Mutational analysis of a nanobody designed against a Marinobacterium PqqD family protein

Target, an HPr-rel-A system PqqD family protein from Marinobacterium: MDELRWYLDFSYAEASRRWQDGAVVFHPLSGDTFELNDLADHLLCCLDGQNPQTTESLIGQAAALYVEIEELPRIVGDTLHLLQECQLVRAL

Starting binder, a nanobody (VHH): QLQLVESGGGLVQAGGSLRLSCTASGSASSMGWFRQGPGKEREFVAVILGSDGQPYYVDSVKGRFTISRDNAKNTLYLQMNSLKSEDTAVYYCAAAERGSKRMDYWGKGTRVTVSS

Residues are numbered sequentially along each chain, not by an antibody scheme. All structures and binding outcomes are computational estimates, and none has been measured.

The site centres on a target helix that includes Glu56 through Ala64, with flanking loops, Pro73 and the strand residue Arg5. Its nonpolar surface is covered by binder Phe34 on target Ala64, Phe44 on target Gly60 and Gln61, Leu49 on target Pro73, and Tyr56 on target Glu56, Ile59 and Pro73. At one end, binder Asp59 forms a salt bridge with target Arg5 and hydrogen bonds with target Thr54, while binder Lys62 pairs with target Glu56. At the other, binder Ser30 and Ala96 rest against target Val67, binder Arg102 lies on target Leu65, and the backbone of binder Lys101 hydrogen bonds to that of target Tyr66 and Val67.

Each round mutates the binder, working from the running best, which is initially the starting design.

Round 1. Mutating Ser30 to Lys, Ala96 to Val and Gly99 to Ser has a strongly negative predicted effect, and the starting design is kept. The small Ser30 and Ala96 both sit against target Val67, while Gly99 only grazes target Glu68. The variant cannot be placed reliably on the target. Larger side chains may crowd Val67, although no single mutation can be blamed.

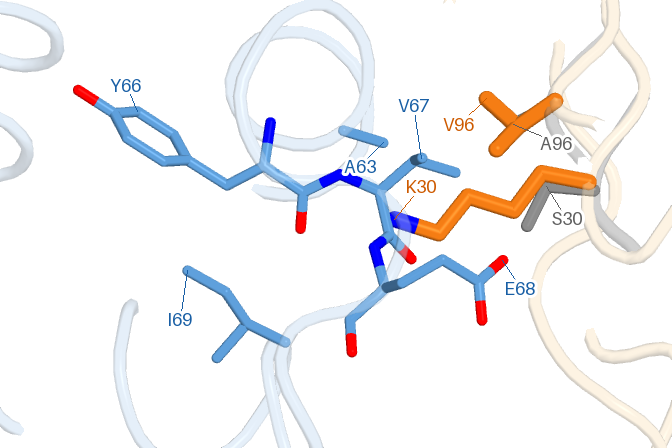
Ser30 to Lys and Ala96 to Val, overlaid on the earlier pose near target Tyr66, Val67 and Glu68, with old side chains gray, new ones orange and target residues blue. Throughout, dashed lines are the polar contacts of just the one model drawn; the discussion ignores those that don't recur across predictions.

Round 2. With Asp52 changed to Ile and Lys101 to Met, the variant underperforms the running best in silico by a wide margin and is dropped. Asp52 has no stable contact to lose, and Lys101 bonds to target Tyr66 and Val67 through its backbone, which methionine could also do. The old contacts therefore do not explain why no dependable complex emerges.

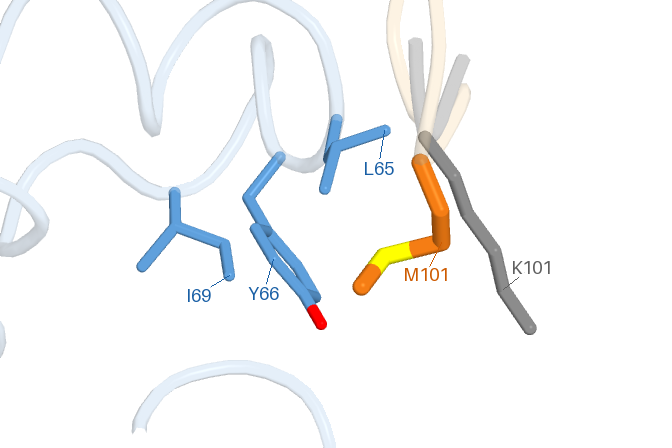
Lys101 to Met, with target Leu65, Tyr66 and Ile69.

Round 3. Changing Asp52 to Asn and Tyr56 to Glu is predicted to weaken binding greatly, so neither is retained. The tyrosine ring spans target Glu56, Ile59 and Pro73, and the variant has no well-defined binding position. A plausible reason is that glutamate gives up this broad packing surface and brings a negative charge close to the target's own Glu56.

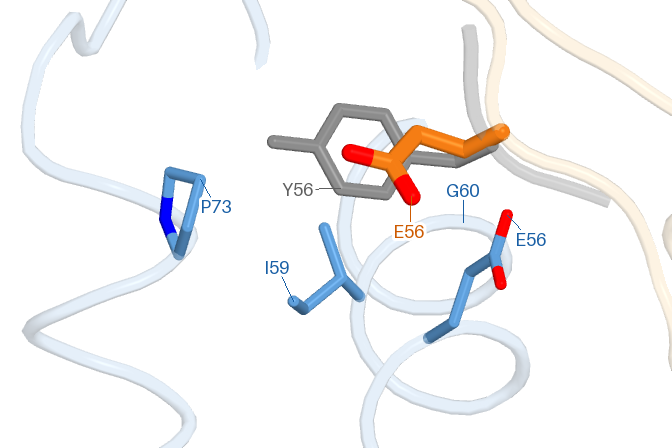
Binder Tyr56 to Glu, with target Glu56, Ile59, Gly60 and Pro73.

Round 4. The predicted effect of Leu49 to Val with Ser100 to Met is strongly negative, and the pair is discarded. Leu49 reaches target Pro73, whereas Ser100 only brushes target Val67 and Glu68. Valine is also hydrophobic but may be too short to meet the proline. The new model is too uncertain to confirm this, and the methionine may contribute.

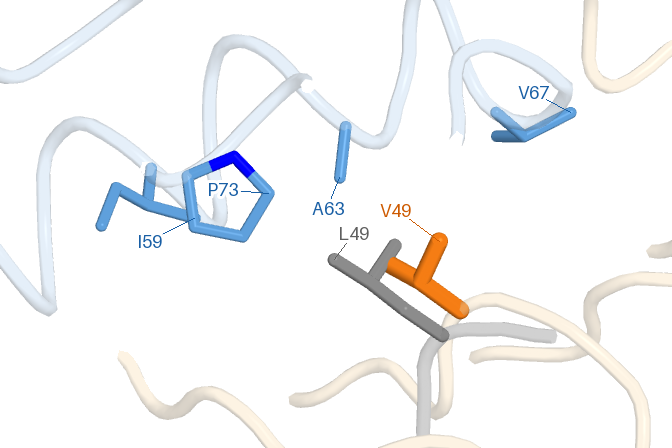
Leu49 to Val, with target Ile59, Ala63, Val67 and Pro73.

Round 5. A variant carrying Ser30 to His and Leu49 to Arg falls far behind in silico, leaving the starting design in place. The original residues contact target Val67 and Pro73, respectively, and no trustworthy pose is found for their replacements. Both target residues are nonpolar, so a bulky polar ring and a long charged side chain are probably poor partners.

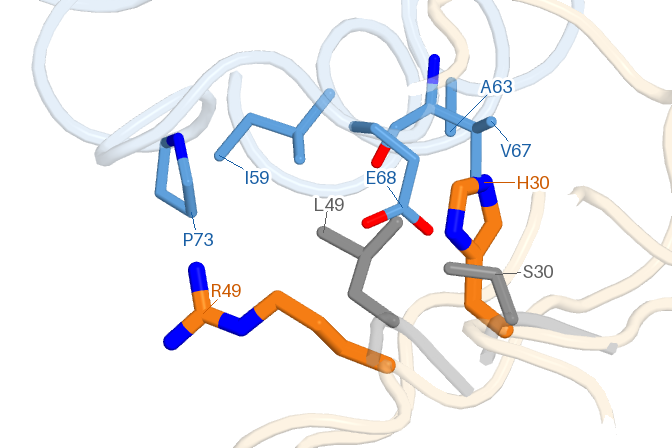
Leu49 to Arg and Ser30 to His, overlaid on the earlier pose near target Ala63, Val67 and Pro73.

Round 6. Mutating Ser29 to Lys and Asp52 to Gly is predicted to strengthen binding, and this variant becomes the running best. Neither original residue has a steady contact. Lys29 now grazes target Val67, and Gly52 remains free. Backbone hydrogen bonds appear elsewhere, from binder Lys101 to target Glu68 and from binder Met103 to target Ala64. The benefit may be indirect, or the lysine's charge may suit the acidic loop nearby, but the two mutations are not separated.

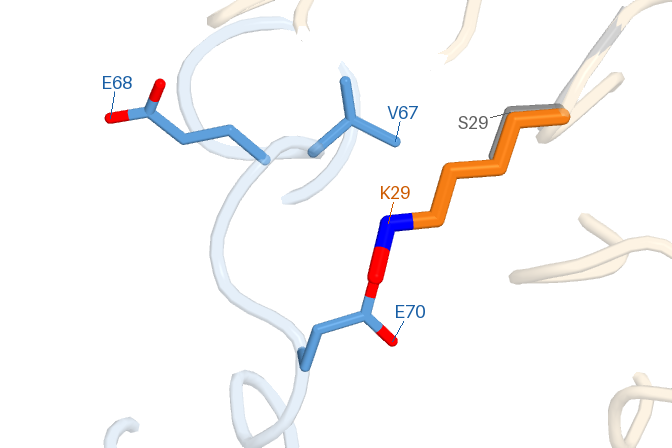
Ser29 to Lys, with target Val67, Glu68 and Glu70.

Round 7. Lys29 to Asp together with Ser51 to Ile has a large negative predicted effect and is not carried forward. Lys29 makes only a glancing contact and Ser51 has no persistent one, yet the variant cannot be positioned with confidence. Repulsion between Asp29 and target Glu68 and Glu70 is one possible cause, and a disturbance of the binder by Ile51 is another.

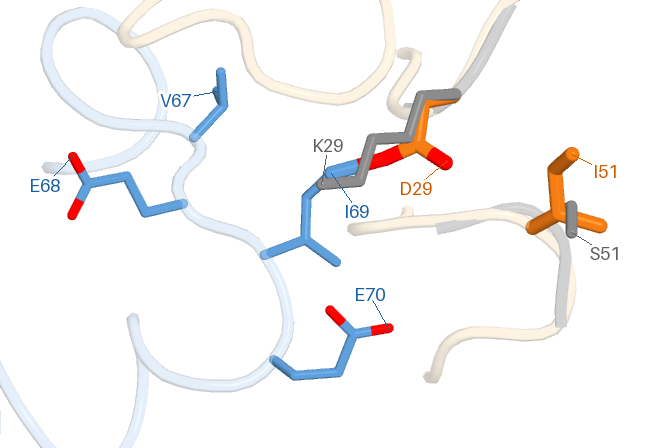
Lys29 to Asp and Ser51 to Ile, with target Val67 through Glu70.

Round 8. Changing Leu49 to Thr and Arg102 to Tyr is expected to weaken binding substantially, and the round 6 design stands. Leu49 lies against target Pro73 and Arg102 against target Leu65, but the variant yields no credible complex. Threonine is shorter and more polar than leucine, and a rigid ring may not fit where flexible arginine does. Either could account for the loss.

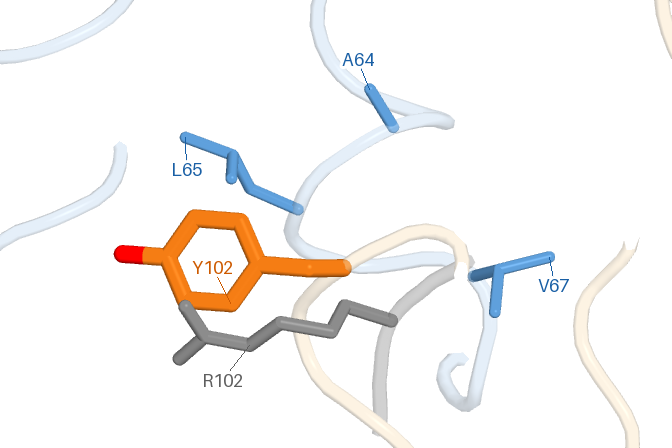
Arg102 to Tyr, overlaid on the earlier pose near target Ala64, Leu65 and Val67.

Round 9. The combination of Gly52 to Asp, Arg102 to Gly and Met103 to Phe outperforms the running best in silico and replaces it. Met103 touches target Ala64 and bonds to its backbone, whereas Phe103 lacks that bond but covers both Ala64 and Val67. Gly102 trades the arginine's packing on target Leu65 for light contact with Ala64, Leu65 and Val67, and the restored Asp52 just reaches target Pro73. Binder Asp59 gains contact with target Ser57, while binder Val47 loses target Ala63. The phenyl ring plausibly suits this patch of small nonpolar residues, though the credit belongs to the set.

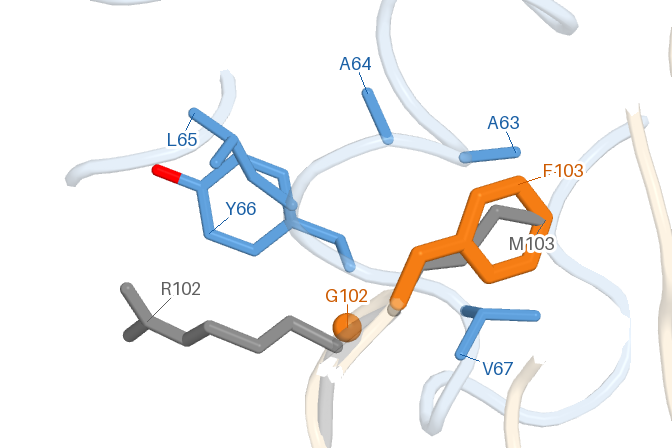
Met103 to Phe and Arg102 to Gly, with target Ala63 through Val67.

Round 10. For Lys101 to Tyr with Gly102 to Tyr, the predicted effect is sharply negative, and both are rejected. In the running best, Lys101 leans on target Glu68 and makes backbone hydrogen bonds with Val67 and Glu68, while Gly102 skims the adjacent surface. The variant has no reliable pose. Consecutive bulky rings may prevent this binder loop from lying close along the target.

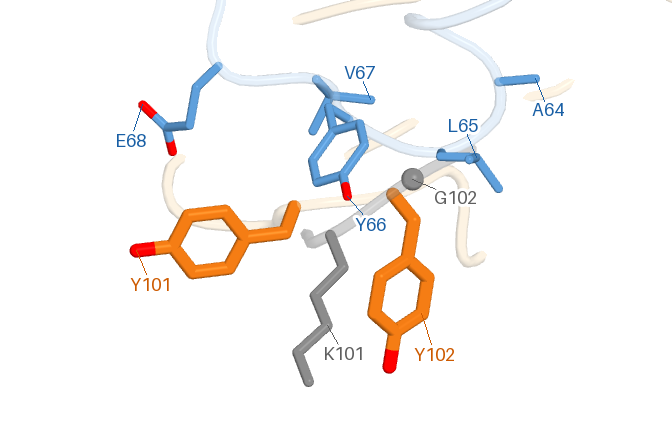
Lys101 to Tyr and Gly102 to Tyr, with target Ala64 through Glu68.

Round 11. Mutating Gln54 to Arg and Ser100 to Gly has a positive predicted effect, and both enter the running best. Binder position 54 has no steady contact before or after. Ser100 brushes target Val67 and Glu68, Gly100 brushes only Glu68, and binder Lys101 loses its backbone bond to Val67. These contacts do not explain the gain. Added positive charge facing an acidic target, or greater backbone freedom from glycine, might help.

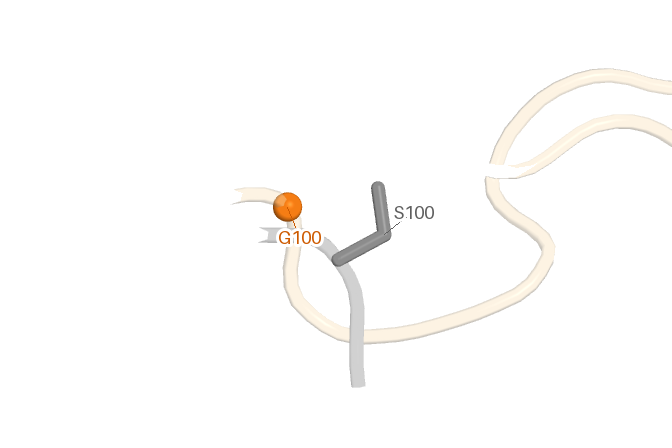
Ser100 to Gly, with no target residue near enough to be drawn.

Round 12. With Lys29 changed to Tyr and Phe103 to Met, the design underperforms heavily in silico and is set aside. In the running best, Lys29 now forms a salt bridge with target Glu70, and Phe103 covers target Ala63, Ala64 and Val67. Tyr29 scarcely meets Glu70, and Met103 offers a backbone bond to Ala64 in place of the ring's packing. Binder Asp59 also loses a backbone hydrogen bond to target Ser57. Binder Arg98 takes up a salt bridge with Glu70, apparently without offsetting these losses.

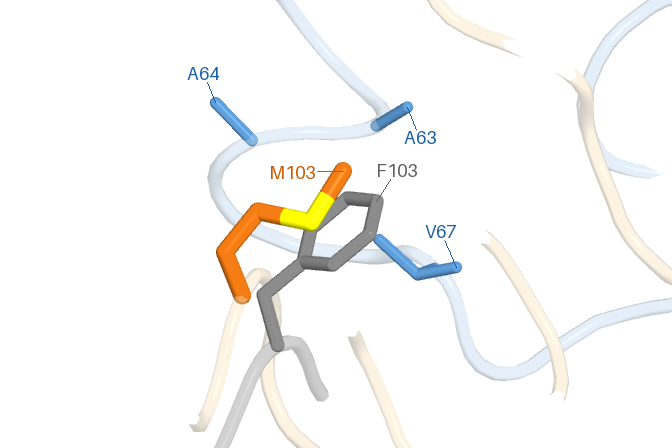
Phe103 to Met, with target Ala63, Ala64 and Val67.

Round 13. Lys29 to Arg combined with Glu97 to Gly is predicted to weaken binding, so the running best is unchanged. Arg29 preserves the salt bridge with target Glu70, and position 97 has no lasting target contact in either form. The interface offers no clear explanation. Glycine may loosen the binder loop, or arginine may pair less favorably than lysine.

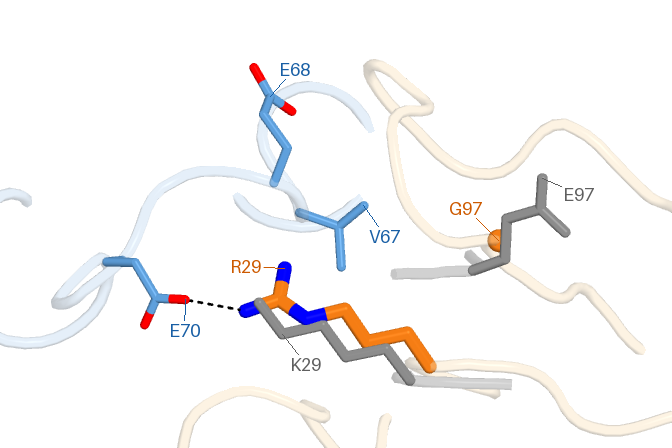
Lys29 to Arg and Glu97 to Gly, with target Val67, Glu68 and Glu70.

Round 14. Changing Leu49 to Trp and Tyr56 to Val gives a strongly negative computed result, and neither is adopted. Both original residues meet target Pro73, with Tyr56 extending to target Glu56 and Ile59. The variant has no convincing placement. Since both replacements are hydrophobic, the loss suggests that size and shape matter around the proline.

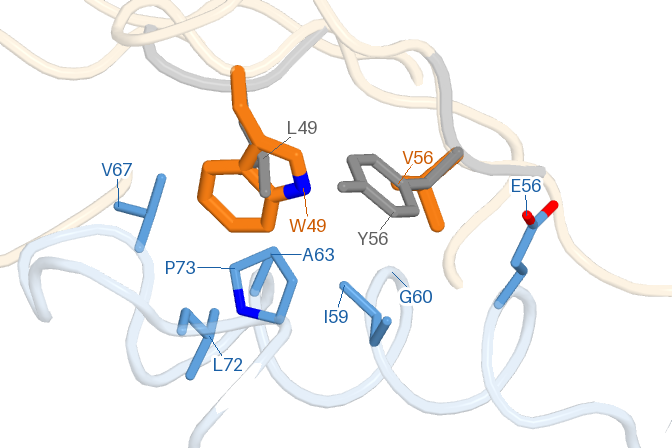
Leu49 to Trp and Tyr56 to Val, overlaid on the earlier pose near target Glu56, Ile59 and Pro73.

Round 15. The variant with Lys29 to Thr and Leu49 to Trp greatly underperforms the running best in silico and is discarded. Its position on the target is unresolved. Threonine cannot reproduce the salt bridge with target Glu70, and tryptophan may be too large for the space leucine fills beside target Pro73. Their separate contributions are unknown.

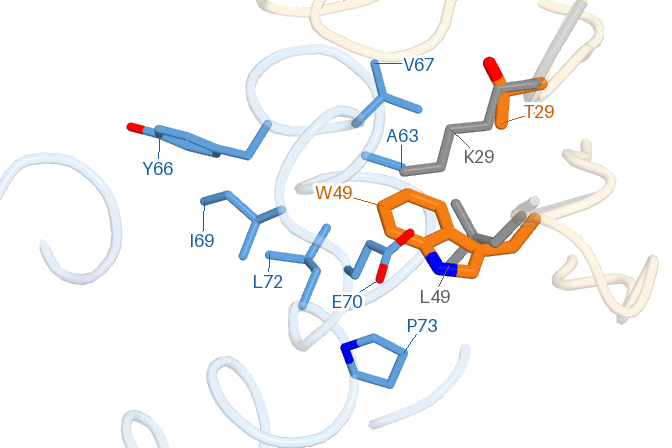
Leu49 to Trp and Lys29 to Thr, with target Val67, Glu70, Leu72 and Pro73.

Round 16. Together, Lys29 to Tyr, Arg54 to Lys and Phe103 to Met are predicted to weaken binding severely, and none is kept. Tyr29 rests on target Glu68 instead of pairing with Glu70, and Met103 again exchanges packing across target Ala63, Ala64 and Val67 for a backbone bond to Ala64. Binder Asp59 loses its backbone bond to target Ser57, and Lys54, like Arg54, has no steady contact. The resemblance to round 12 points to the two shared mutations without distinguishing between them.

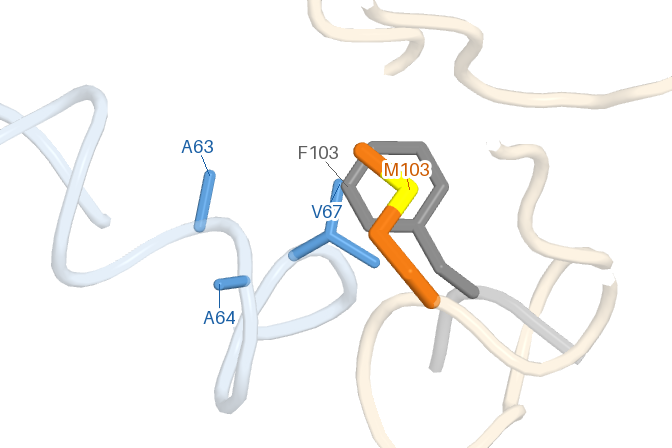
Phe103 to Met, shown beside target Ala63, Ala64 and Val67.

Round 17. The predicted effect of Leu49 to Thr with Lys101 to Arg is strongly negative, and the running best is retained. The binder is modelled in a different pose, with Thr49 on target Ala64 rather than Pro73. Whereas Lys101 grazes target Glu68, Arg101 forms a salt bridge with target Asp41 and lies against the like-charged target Arg18. The new ion pair apparently does not compensate for that repulsion and the loss of the original arrangement.

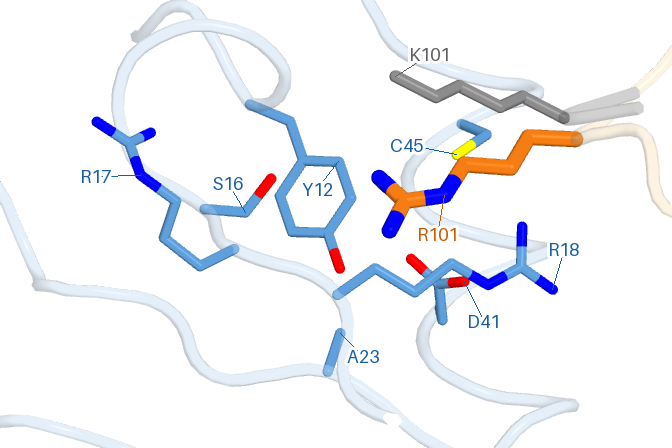
Lys101 to Arg, with the earlier binder overlaid on the variant's pose near target Arg17, Arg18 and Asp41.

The best design overall is that of round 11, which far outperforms the starting design in silico and has a confidently predicted interface. It carries Ser29 to Lys, Gln54 to Arg, Ser100 to Gly, Arg102 to Gly and Met103 to Phe, with position 52 back at its original Asp.

Final binder: QLQLVESGGGLVQAGGSLRLSCTASGSAKSMGWFRQGPGKEREFVAVILGSDGRPYYVDSVKGRFTISRDNAKNTLYLQMNSLKSEDTAVYYCAAAERGGKGFDYWGKGTRVTVSS

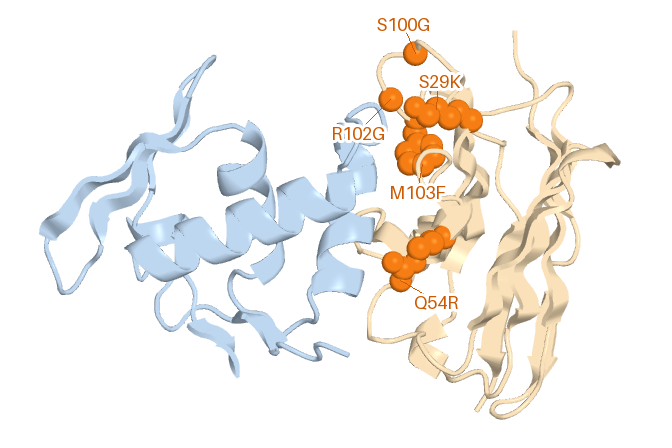
The whole final complex, with the target pale blue, the binder pale orange and side chains that differ from the start as orange spheres.

Against this target, the predictions favor a binder with close-fitting nonpolar side chains in the middle of the site and complementary charges at its edges. In the middle, they favor a phenyl ring at binder position 103 over target Ala63, Ala64 and Val67, leucine at 49 against target Pro73, and tyrosine at 56 across target Glu56, Ile59 and Pro73. At one edge, they favor lysine at 29, paired with target Glu70. Binder Phe34 and Phe44 cover the helix, Asp59 engages target Arg5, Thr54 and Ser57, and Lys62 pairs with target Glu56, although alternatives at these positions are untested. Glycine is accommodated at binder positions 100 and 102.

The predictions disfavor designs that shorten, enlarge or charge binder Leu49, remove the ring at 56 or 103, or put aspartate, threonine or tyrosine at 29. They also disfavor those that add bulk at 30 and 96, replace Lys101 or place tyrosine at 102. Because every round changes several residues at once, these preferences are inferences from combinations of mutations.